# Reading the interface of a minibinder for an HTH LytTR-type domain-containing protein

The surface this binder covers, on an HTH LytTR-type domain-containing protein, combines a patch of largely hydrophobic strand residues with neighboring loops and helices that carry charged side chains.

Target sequence: MKVEVHIDPHFQEEAVTITAPTLSARVEQVRDFVEMLDQKERLRAKKEGETYLVEARLFHRFYIENRQVVGETKDDHFILTGPLYQVSEDLPSYFLKISQSEIINTKEIDHLHFTTSGSVQIYLKNGSLAYSSRRYLKAIKEKLS

Starting minibinder, 73 residues: SEEADLDSPFGFFMRAWIDALYPGLGLSEAEKRETSRLARREIETYPGMRVTFEQFLRIMADAVNEVLRERNQ

Folding the sequences together gives this model.
């Protein structure tokens, strides 16, 4: 694998481009490592008026409720500052934004259930349902219209 | 066609996930449909159509690689 580094002050941000003939496990590993470098280990999160530094890995999911971003851990719910897209950009790469209103920790996914009608359900290891394809499909149709 | 897109919640879901997982690949709408078709075929081989997230990602990657291989032929 060839590596080139180009430095120029006019670049507005750091970027990594991977060029390859196939999407191999090796290519995915390099992508995942690069994404890991940009991740926060801890997030500022509020509970009952107090601000805590909470390790990102402890969150199972983030969602919008009452115009606020809520982060769910095993035993607690926290309020995050900022819009969901900002939270998404600050999270480790194993967090995936699955709709306009929800981010999940993919290390906490137990399985996906696809029905014969094409519905999709995402079950977390704690037994809860994180996503339903009907709601997601509606959002996608609205964007494509 | 248009009726298949509207009657296929799986198709819309898969296109959204393809866009999220592989934004830089430049897949056409036809290529996304084929990726979805291949992925569905593989998912249907699993009991109850239940897959772990690791299995799902593997299924997606295999489907995408097949579609990209056919692009070069």
């Amino acid at each position: 694998m060839k590596v080139e580094v180009h430095i120029d002050p006019h670049f507005q941000e750091e970027a990594v481009t991977i060029t390859a003939p196939t999407l191999s496990a090796r290519v995915e590993q390099v992508r995942d490592f690069v994404e890991m470098l940009d991740q926060k280990e801890r997030l500022r999160a509020k509970k009952e008026g107090e601000t805590y530094l909470v390790e990102a890995r402890l969150f199972h999911r983030f969602y919008i409720e009452n115009r606020q971003v809520v982060g769910e851990t095993k035993d607690d719910h926290f309020i995050l500052t900022g819009p969901l897209y900002q939270v998404s950009e600050d999270l480790p790469s194993y967090f995936l934004k699955i709709s306009q209103s929800e981010i999940i920790n993919t290390k906490e996914i137990d399985h996906l259930h696809f029905t014969t009608s094409g519905s999709v359900q995402i079950y977390l290891k704690n037994g809860s349902l994180a996503y339903s394809s009907r709601r997601y499909l509606k959002a996608i149709k609205e964007k494509l219209s | 066609s248009e009726e298949a897109d509207l009657d296929s919640p799986f198709g819309f879901f898969m296109r959204a996930w393809i866009d999220a997982l592989y934004p830089g690949l430049g897949l056409s709408e036809a290529e996304k449909r084929e990726t979805s078709r291949l992925a569905r075929r593989e998912i249907e081989t699993y009991p109850g159509m239940r897959v772990t997230f690791e299995q799902f990602l593997r299924i997606m990657a295999d489907a995408v690689n097949e579609v990209l291989r056919e692009r070069n032929q």

Every structure and outcome here reflects a computational model's view of the interface, not an experiment. Each candidate is built on the working design, the best so far, and compared with it. Mutations always refer to the binder.

## Candidate 1: F10R, F13R and A16K

All three positions lie in binder helix 2. F10 rests against target F114, F13 meets target F114, V120 and Y131, and A16 has no steady partner.

Together, the mutations make predicted binding weaker. The model cannot place this binder reliably, so there are no new contacts to read. Positive charges probably suit this hydrophobic patch poorly, though no single mutation can be blamed. The starting sequence remains the working design.

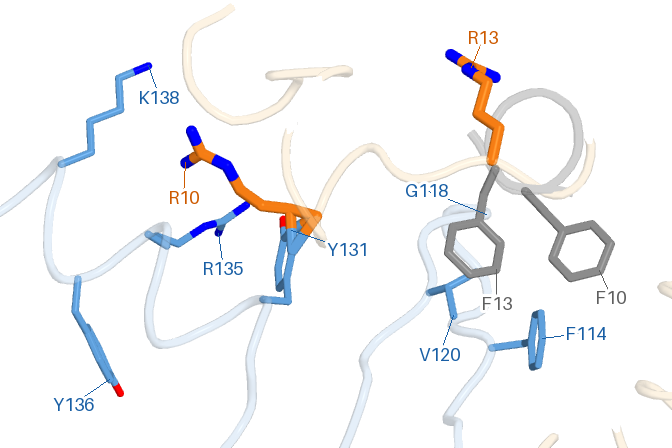
F13R and F10R near target F114, V120 and Y131, with old side chains in gray, new ones in orange and target residues in blue. Here and below, any dashes link polar atoms that lie close in one sampled model; only those that persist from model to model count as bonds in the text.

## Candidate 2: F12H

Binder F12, also in helix 2, lies against target L137, I140 and K141.

Computed against the working design, F12H is about flat for binding. Histidine keeps only the contact with target L137, which suggests that the phenyl ring's wider contacts add little. F12 stays.

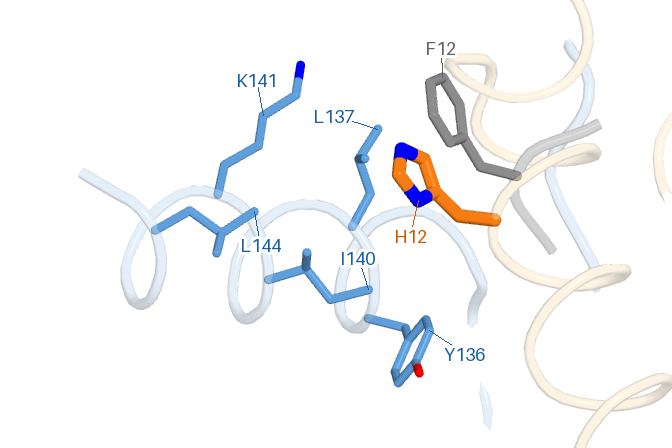
F12H beside target L137, I140 and K141.

## Candidate 3: A16R, I43R and G48Y

In the binder, A16 has no regular contact, I43 in helix 3 touches target F114, and loop residue G48 grazes target H113 and F114.

The combination is predicted to be unfavorable and is set aside. No dependable bound arrangement emerges. A charge beside target F114 could be costly, as could a bulky ring in place of a flexible glycine, but the effects cannot be separated.

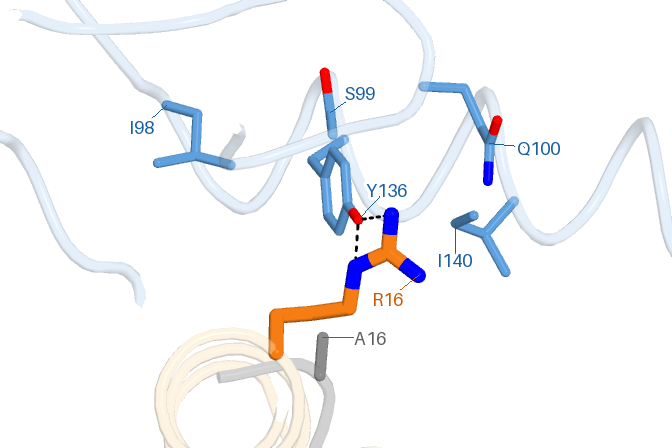
A16R with target I98, Q100, Y136 and I140.

## Candidate 4: P9M

Binder P9, at the start of helix 2, contacts target G118 and L137.

In the P9M variant, the modelled hold on the target is essentially unchanged. Methionine reaches target R134 and L137, and the binder shifts. Binder G48 gains a backbone hydrogen bond to target H113 while binder F12 loses target L137, so gains and losses may cancel. P9 stays.

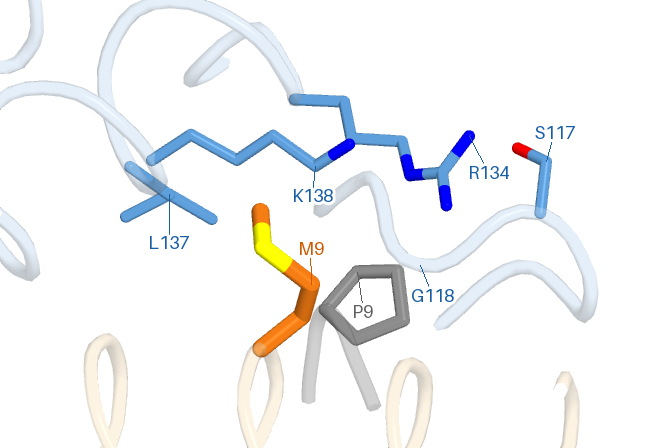
P9M near target G118, R134 and L137.

## Candidate 5: L21R

Binder L21, in helix 2, only brushes R31 on a target helix.

Introducing L21R is expected to raise binding. Arginine forms a salt bridge with target D32 and a backbone hydrogen bond with target R31. That neighbor is also positive, but pairing with the acid apparently outweighs the repulsion, and leucine has no charge to offer. Elsewhere, binder P9 and F13 gain contacts while F12 loses some. L21R enters the working design.

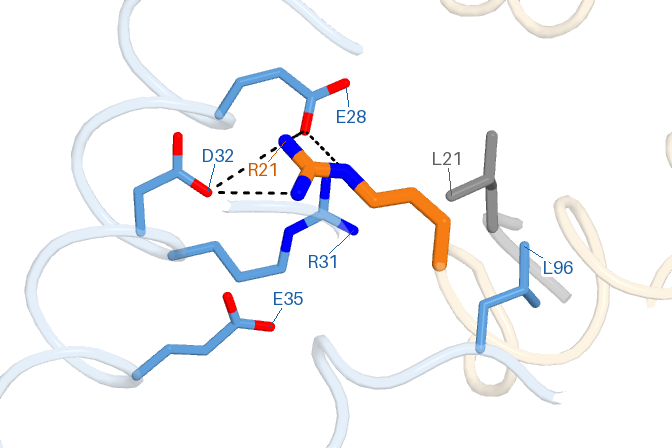
L21R among target E28, R31, D32 and E35.

## Candidate 6: Y22F, V51A and F56W

Binder loop residue Y22 touches target L23. V51, in the binder's strand, pairs its backbone with target L112. Its side chain, like that of binder F56 in helix 4, sits against target L112 and F114.

These mutations make predicted binding weaker and are dropped. Binder F22 and W56 keep their predecessors' partners, whereas A51 keeps the backbone bond but loses the side-chain packing. Thinner hydrophobic cover is a plausible cause, though the other mutations may contribute.

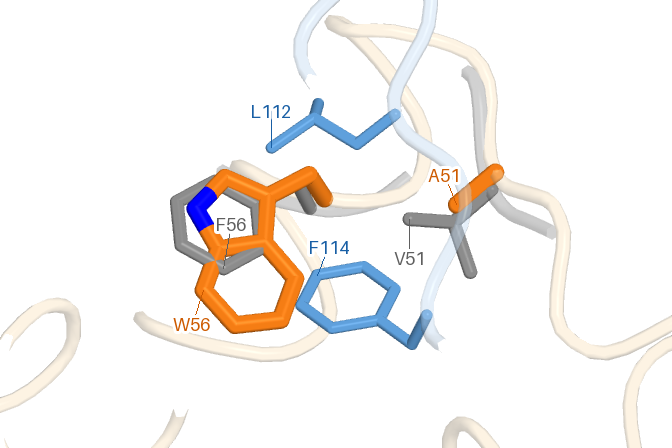
V51A and F56W beside target L112 and F114.

## Candidate 7: F56V

Here binder F56, which covers target L112 and F114, changes alone.

Against the working design, the computed outcome is negative for binding. Valine scarcely reaches either residue, and binder F53 loses a backbone hydrogen bond with target D110. Being hydrophobic seems insufficient here: the side chain probably also needs enough reach. F56 stays.

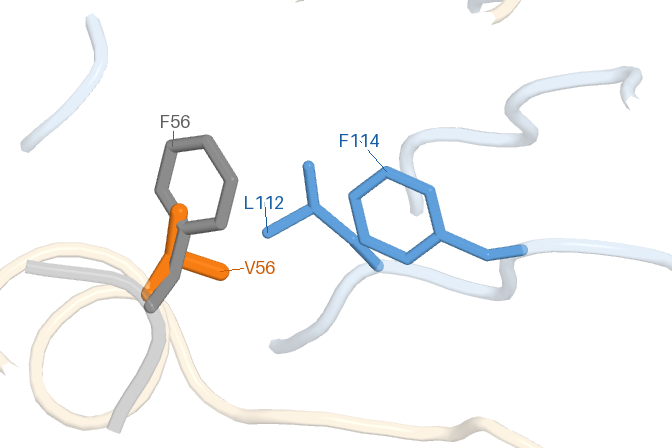
F56V with target L112 and F114.

## Candidate 8: E3D

Binder E3, in helix 1, makes no lasting contact with the target.

E3D has no appreciable predicted effect. Aspartate finds no partner either, and shortening an acid away from the interface presumably changes little that the target encounters. E3 stays.

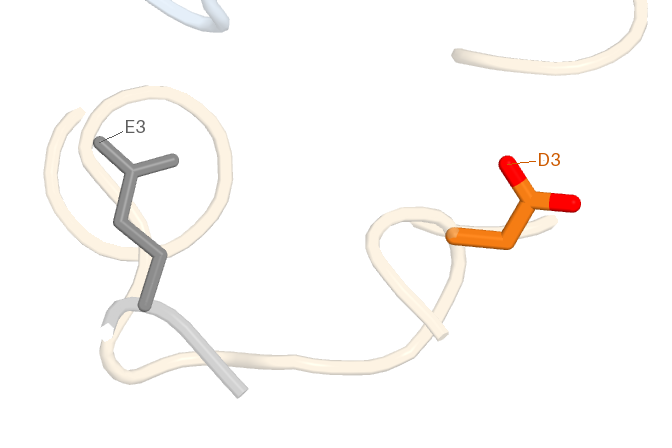
E3D, with the old binder overlaid on the new pose and no target residue near enough to draw.

## Candidate 9: F10A

Binder F10 leans on target F114 and shares a backbone hydrogen bond with target G118.

In the F10A variant, the predicted hold on the target is stronger. Alanine keeps both interactions and adds contacts with target S119 and V120. Binder S8 now hydrogen-bonds to the backbone of target G118, and binder M14 meets target F114. A smaller side chain probably lets this end of the helix settle closer, bringing its neighbors into play. F10A joins L21R in the working design.

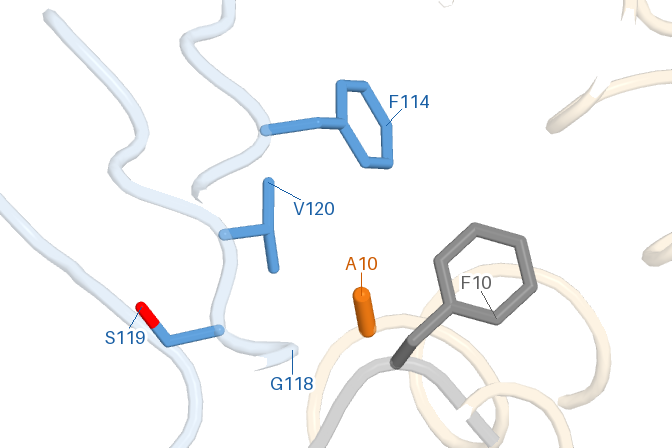
F10A against target F114, G118, S119 and V120.

## Candidate 10: A20L

Binder A20, in helix 2, lies just within reach of target S93 and L96.

Introducing A20L is predicted to leave binding about where it is. Leucine contacts target Y94, L96 and T106, while binder Y22 stops resting on target E28. The loss may offset the gain, and added contact need not mean a better interface. The working design keeps A20.

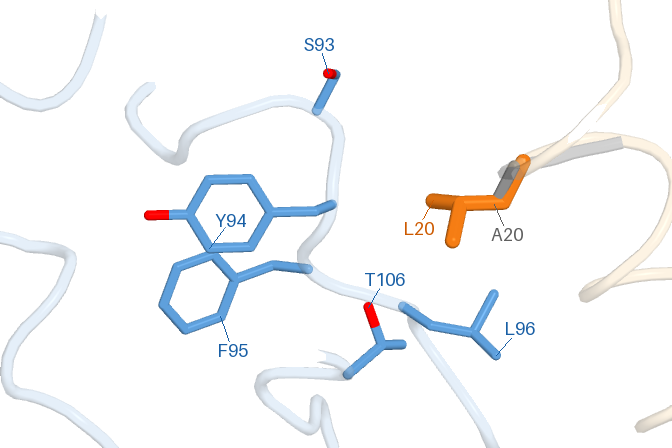
A20L near target Y94, L96 and T106.

## Candidate 11: R21L, Y22F and T52S

Binder R21 now forms salt bridges with target E28 and D32. Binder Y22 touches target L23, E28 and R31 and hydrogen-bonds to that glutamate. T52, in the binder's strand, skims target D110 and H111.

The set makes predicted binding far weaker and is discarded. Leucine loses the salt bridges, phenylalanine keeps only target L23, and serine is as peripheral as threonine. Losing the polar links to the target helix is the likely cause, consistent with the result for L21R alone.

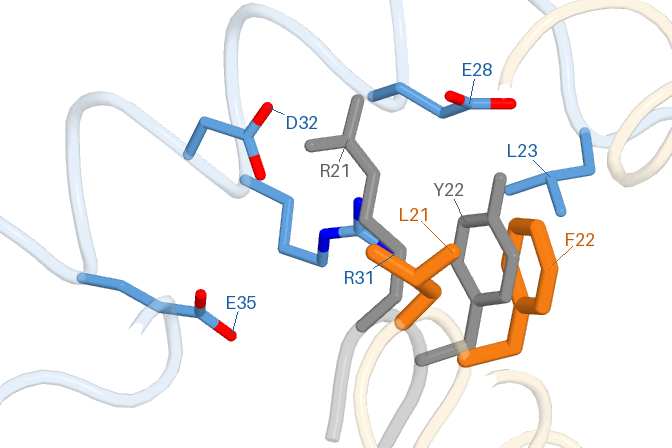
R21L and Y22F with target L23, E28, R31 and D32.

## Candidate 12: A10G, I43S and G48I

Binder A10 nestles against target F114, S119 and V120 and bonds to the backbone of target G118. Binder I43 touches target F114, and binder G48 lightly meets target H113 and F114.

Compared with the working design, the computed result is strongly negative, so none is kept. The binder shifts, its G10 makes only glancing contact, and its R21 loses the salt bridge to target E28. Binder S43 still meets target F114, and binder I48 makes a backbone hydrogen bond to target H113. Glycine may be too small or flexible to seat the helix, but its share of the loss is unknown.

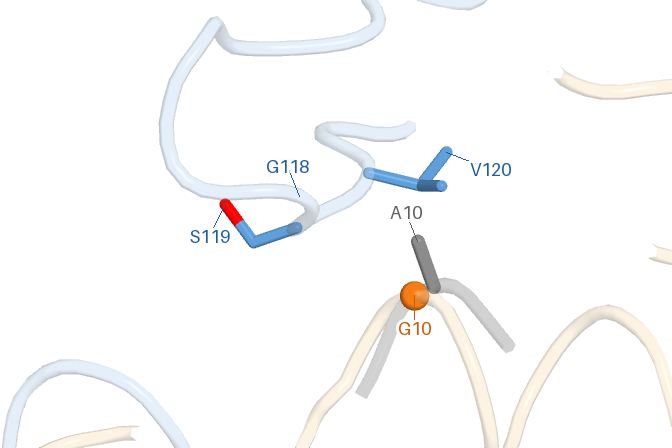
A10G near target G118, S119 and V120, with the old binder overlaid on the new pose.

## Candidate 13: F12Q, A20L and L57K

Binder F12 contacts target L137 and I140, binder A20 grazes target S93 and L96, and binder L57 in helix 4 has no steady partner.

The prediction for this combination is favorable. Glutamine lies against target Y136, leucine spans target S93 through L96, and lysine just reaches target D32. Binder R21 adds a salt bridge with target E35, and binder F53 gains contact with target L112.

Since A20L alone is about neutral, the gain probably involves the other mutations or their interplay with it. Extra positive charge near the target's acids is one possibility. All three enter the working design.

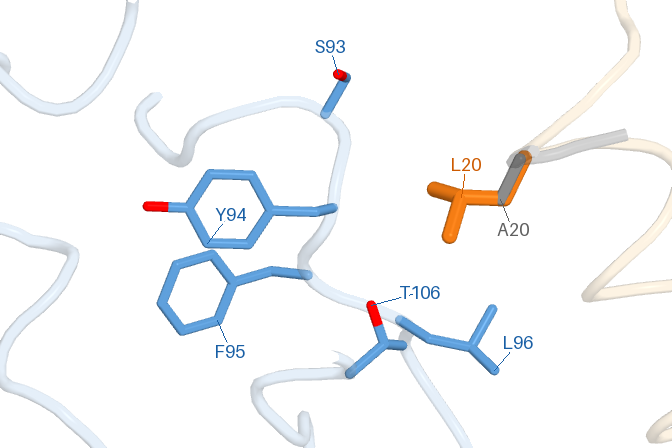
A20L alongside target S93, Y94, F95 and L96.

## Candidate 14: F13Y, R21K and R50F

Binder F13 now sits among target L96, I98, L112, V120 and I122. Binder R21 pairs with target E28, D32 and E35, and R50 in the binder's strand touches and hydrogen-bonds to target H113.

In this variant, the modelled hold is far weaker. Tyrosine keeps the same neighbors, lysine retains a salt bridge only to target E35, and phenylalanine meets target H111 and H113 without the hydrogen bond. Burying a hydroxyl among hydrocarbons may be costly, and lysine probably spans several acids less well than arginine's broad tip. Neither effect is isolated, and the working design stands.

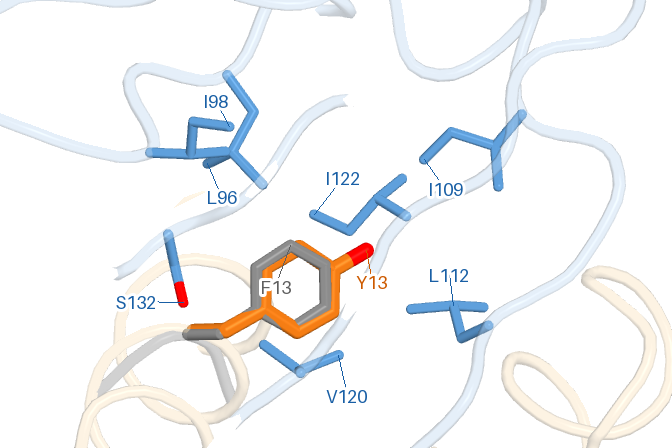
F13Y among target L96, I98, L112, V120 and I122.

## Candidate 15: R50I

This mutation changes only binder R50, with its packing and hydrogen bond to target H113.

Introducing R50I is expected to leave binding roughly intact. Isoleucine still rests on target H113 without that hydrogen bond, suggesting that the bond contributes little. R50 stays.

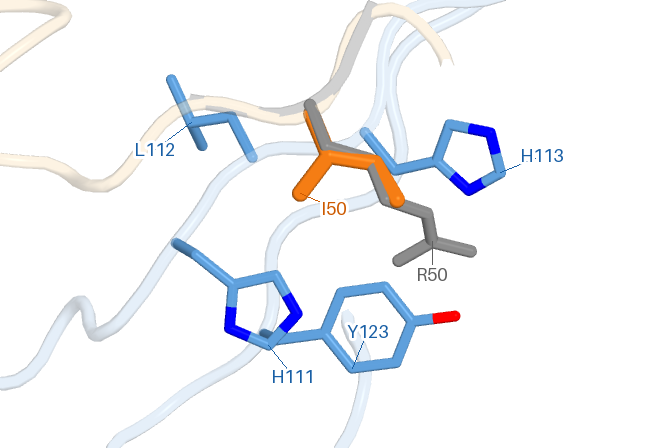
R50I beside target H111 and H113.

## Candidate 16: Y22I, K57E and R58K

Binder Y22 contacts target L23 and R31 and hydrogen-bonds to target E28. In binder helix 4, K57 and R58 brush target D32 and A25, respectively.

The mutations make predicted binding weaker and are not kept. Isoleucine retains only target L23, neither helix 4 replacement has a steady contact, and binder R21 loses its salt bridge with target E28. Removing the tyrosine and placing an acid near target D32 could each disturb this polar network.

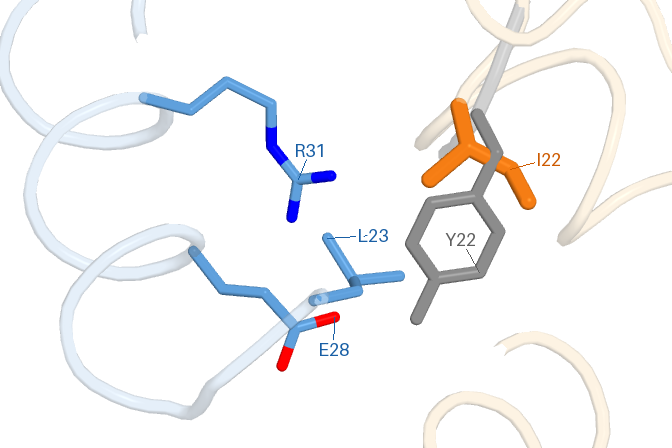
Y22I with target L23, E28 and R31.

## The resulting design

The best design overall is candidate 13, carrying F10A, F12Q, A20L, L21R and L57K. Its predicted binding is far better than the starting design's, and its interface is modelled with confidence.

Final sequence: SEEADLDSPAGQFMRAWIDLRYPGLGLSEAEKRETSRLARREIETYPGMRVTFEQFKRIMADAVNEVLRERNQ

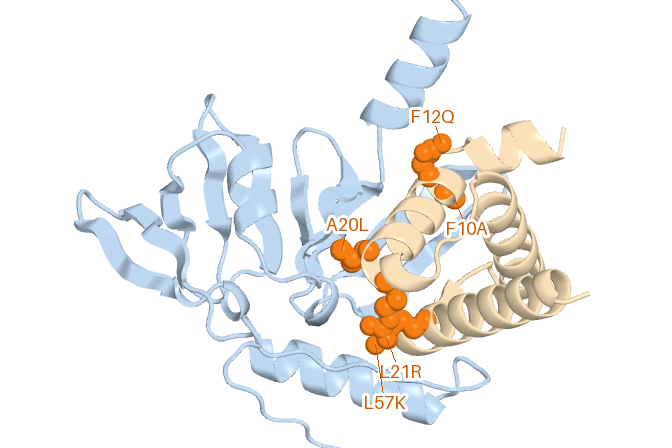
The whole final complex, with the target pale blue, the binder pale orange and side chains that differ from the start as orange spheres.

## What this target wants from a binder

On the target's strands, the predictions favor closely fitted hydrophobic side chains. Binder F13 occupies the patch around target L96, V120 and I122, while binder M14, I43, F53 and F56 cover target F114 or L112. Binder M49 and V51 supply backbone pairing. Size preferences are local: alanine is favored over phenylalanine at binder position 10, but phenylalanine over valine at 56.

Facing target E28, D32 and E35, the predictions favor arginine at binder position 21, probably helped by a hydrogen-bonding tyrosine at 22. Binder Q12, L20 and K57 are supported only as a group, and positions 3, 9, 12 and 50 tolerate the single substitutions tried.

The predictions argue against charged or polar groups in the hydrophobic patch, glycine at binder position 10, alanine at 51, and loss of the polar links from 21 and 22. Most of these cautions come from combined mutations, so they are less certain than the preferences for binder A10, R21 and F56.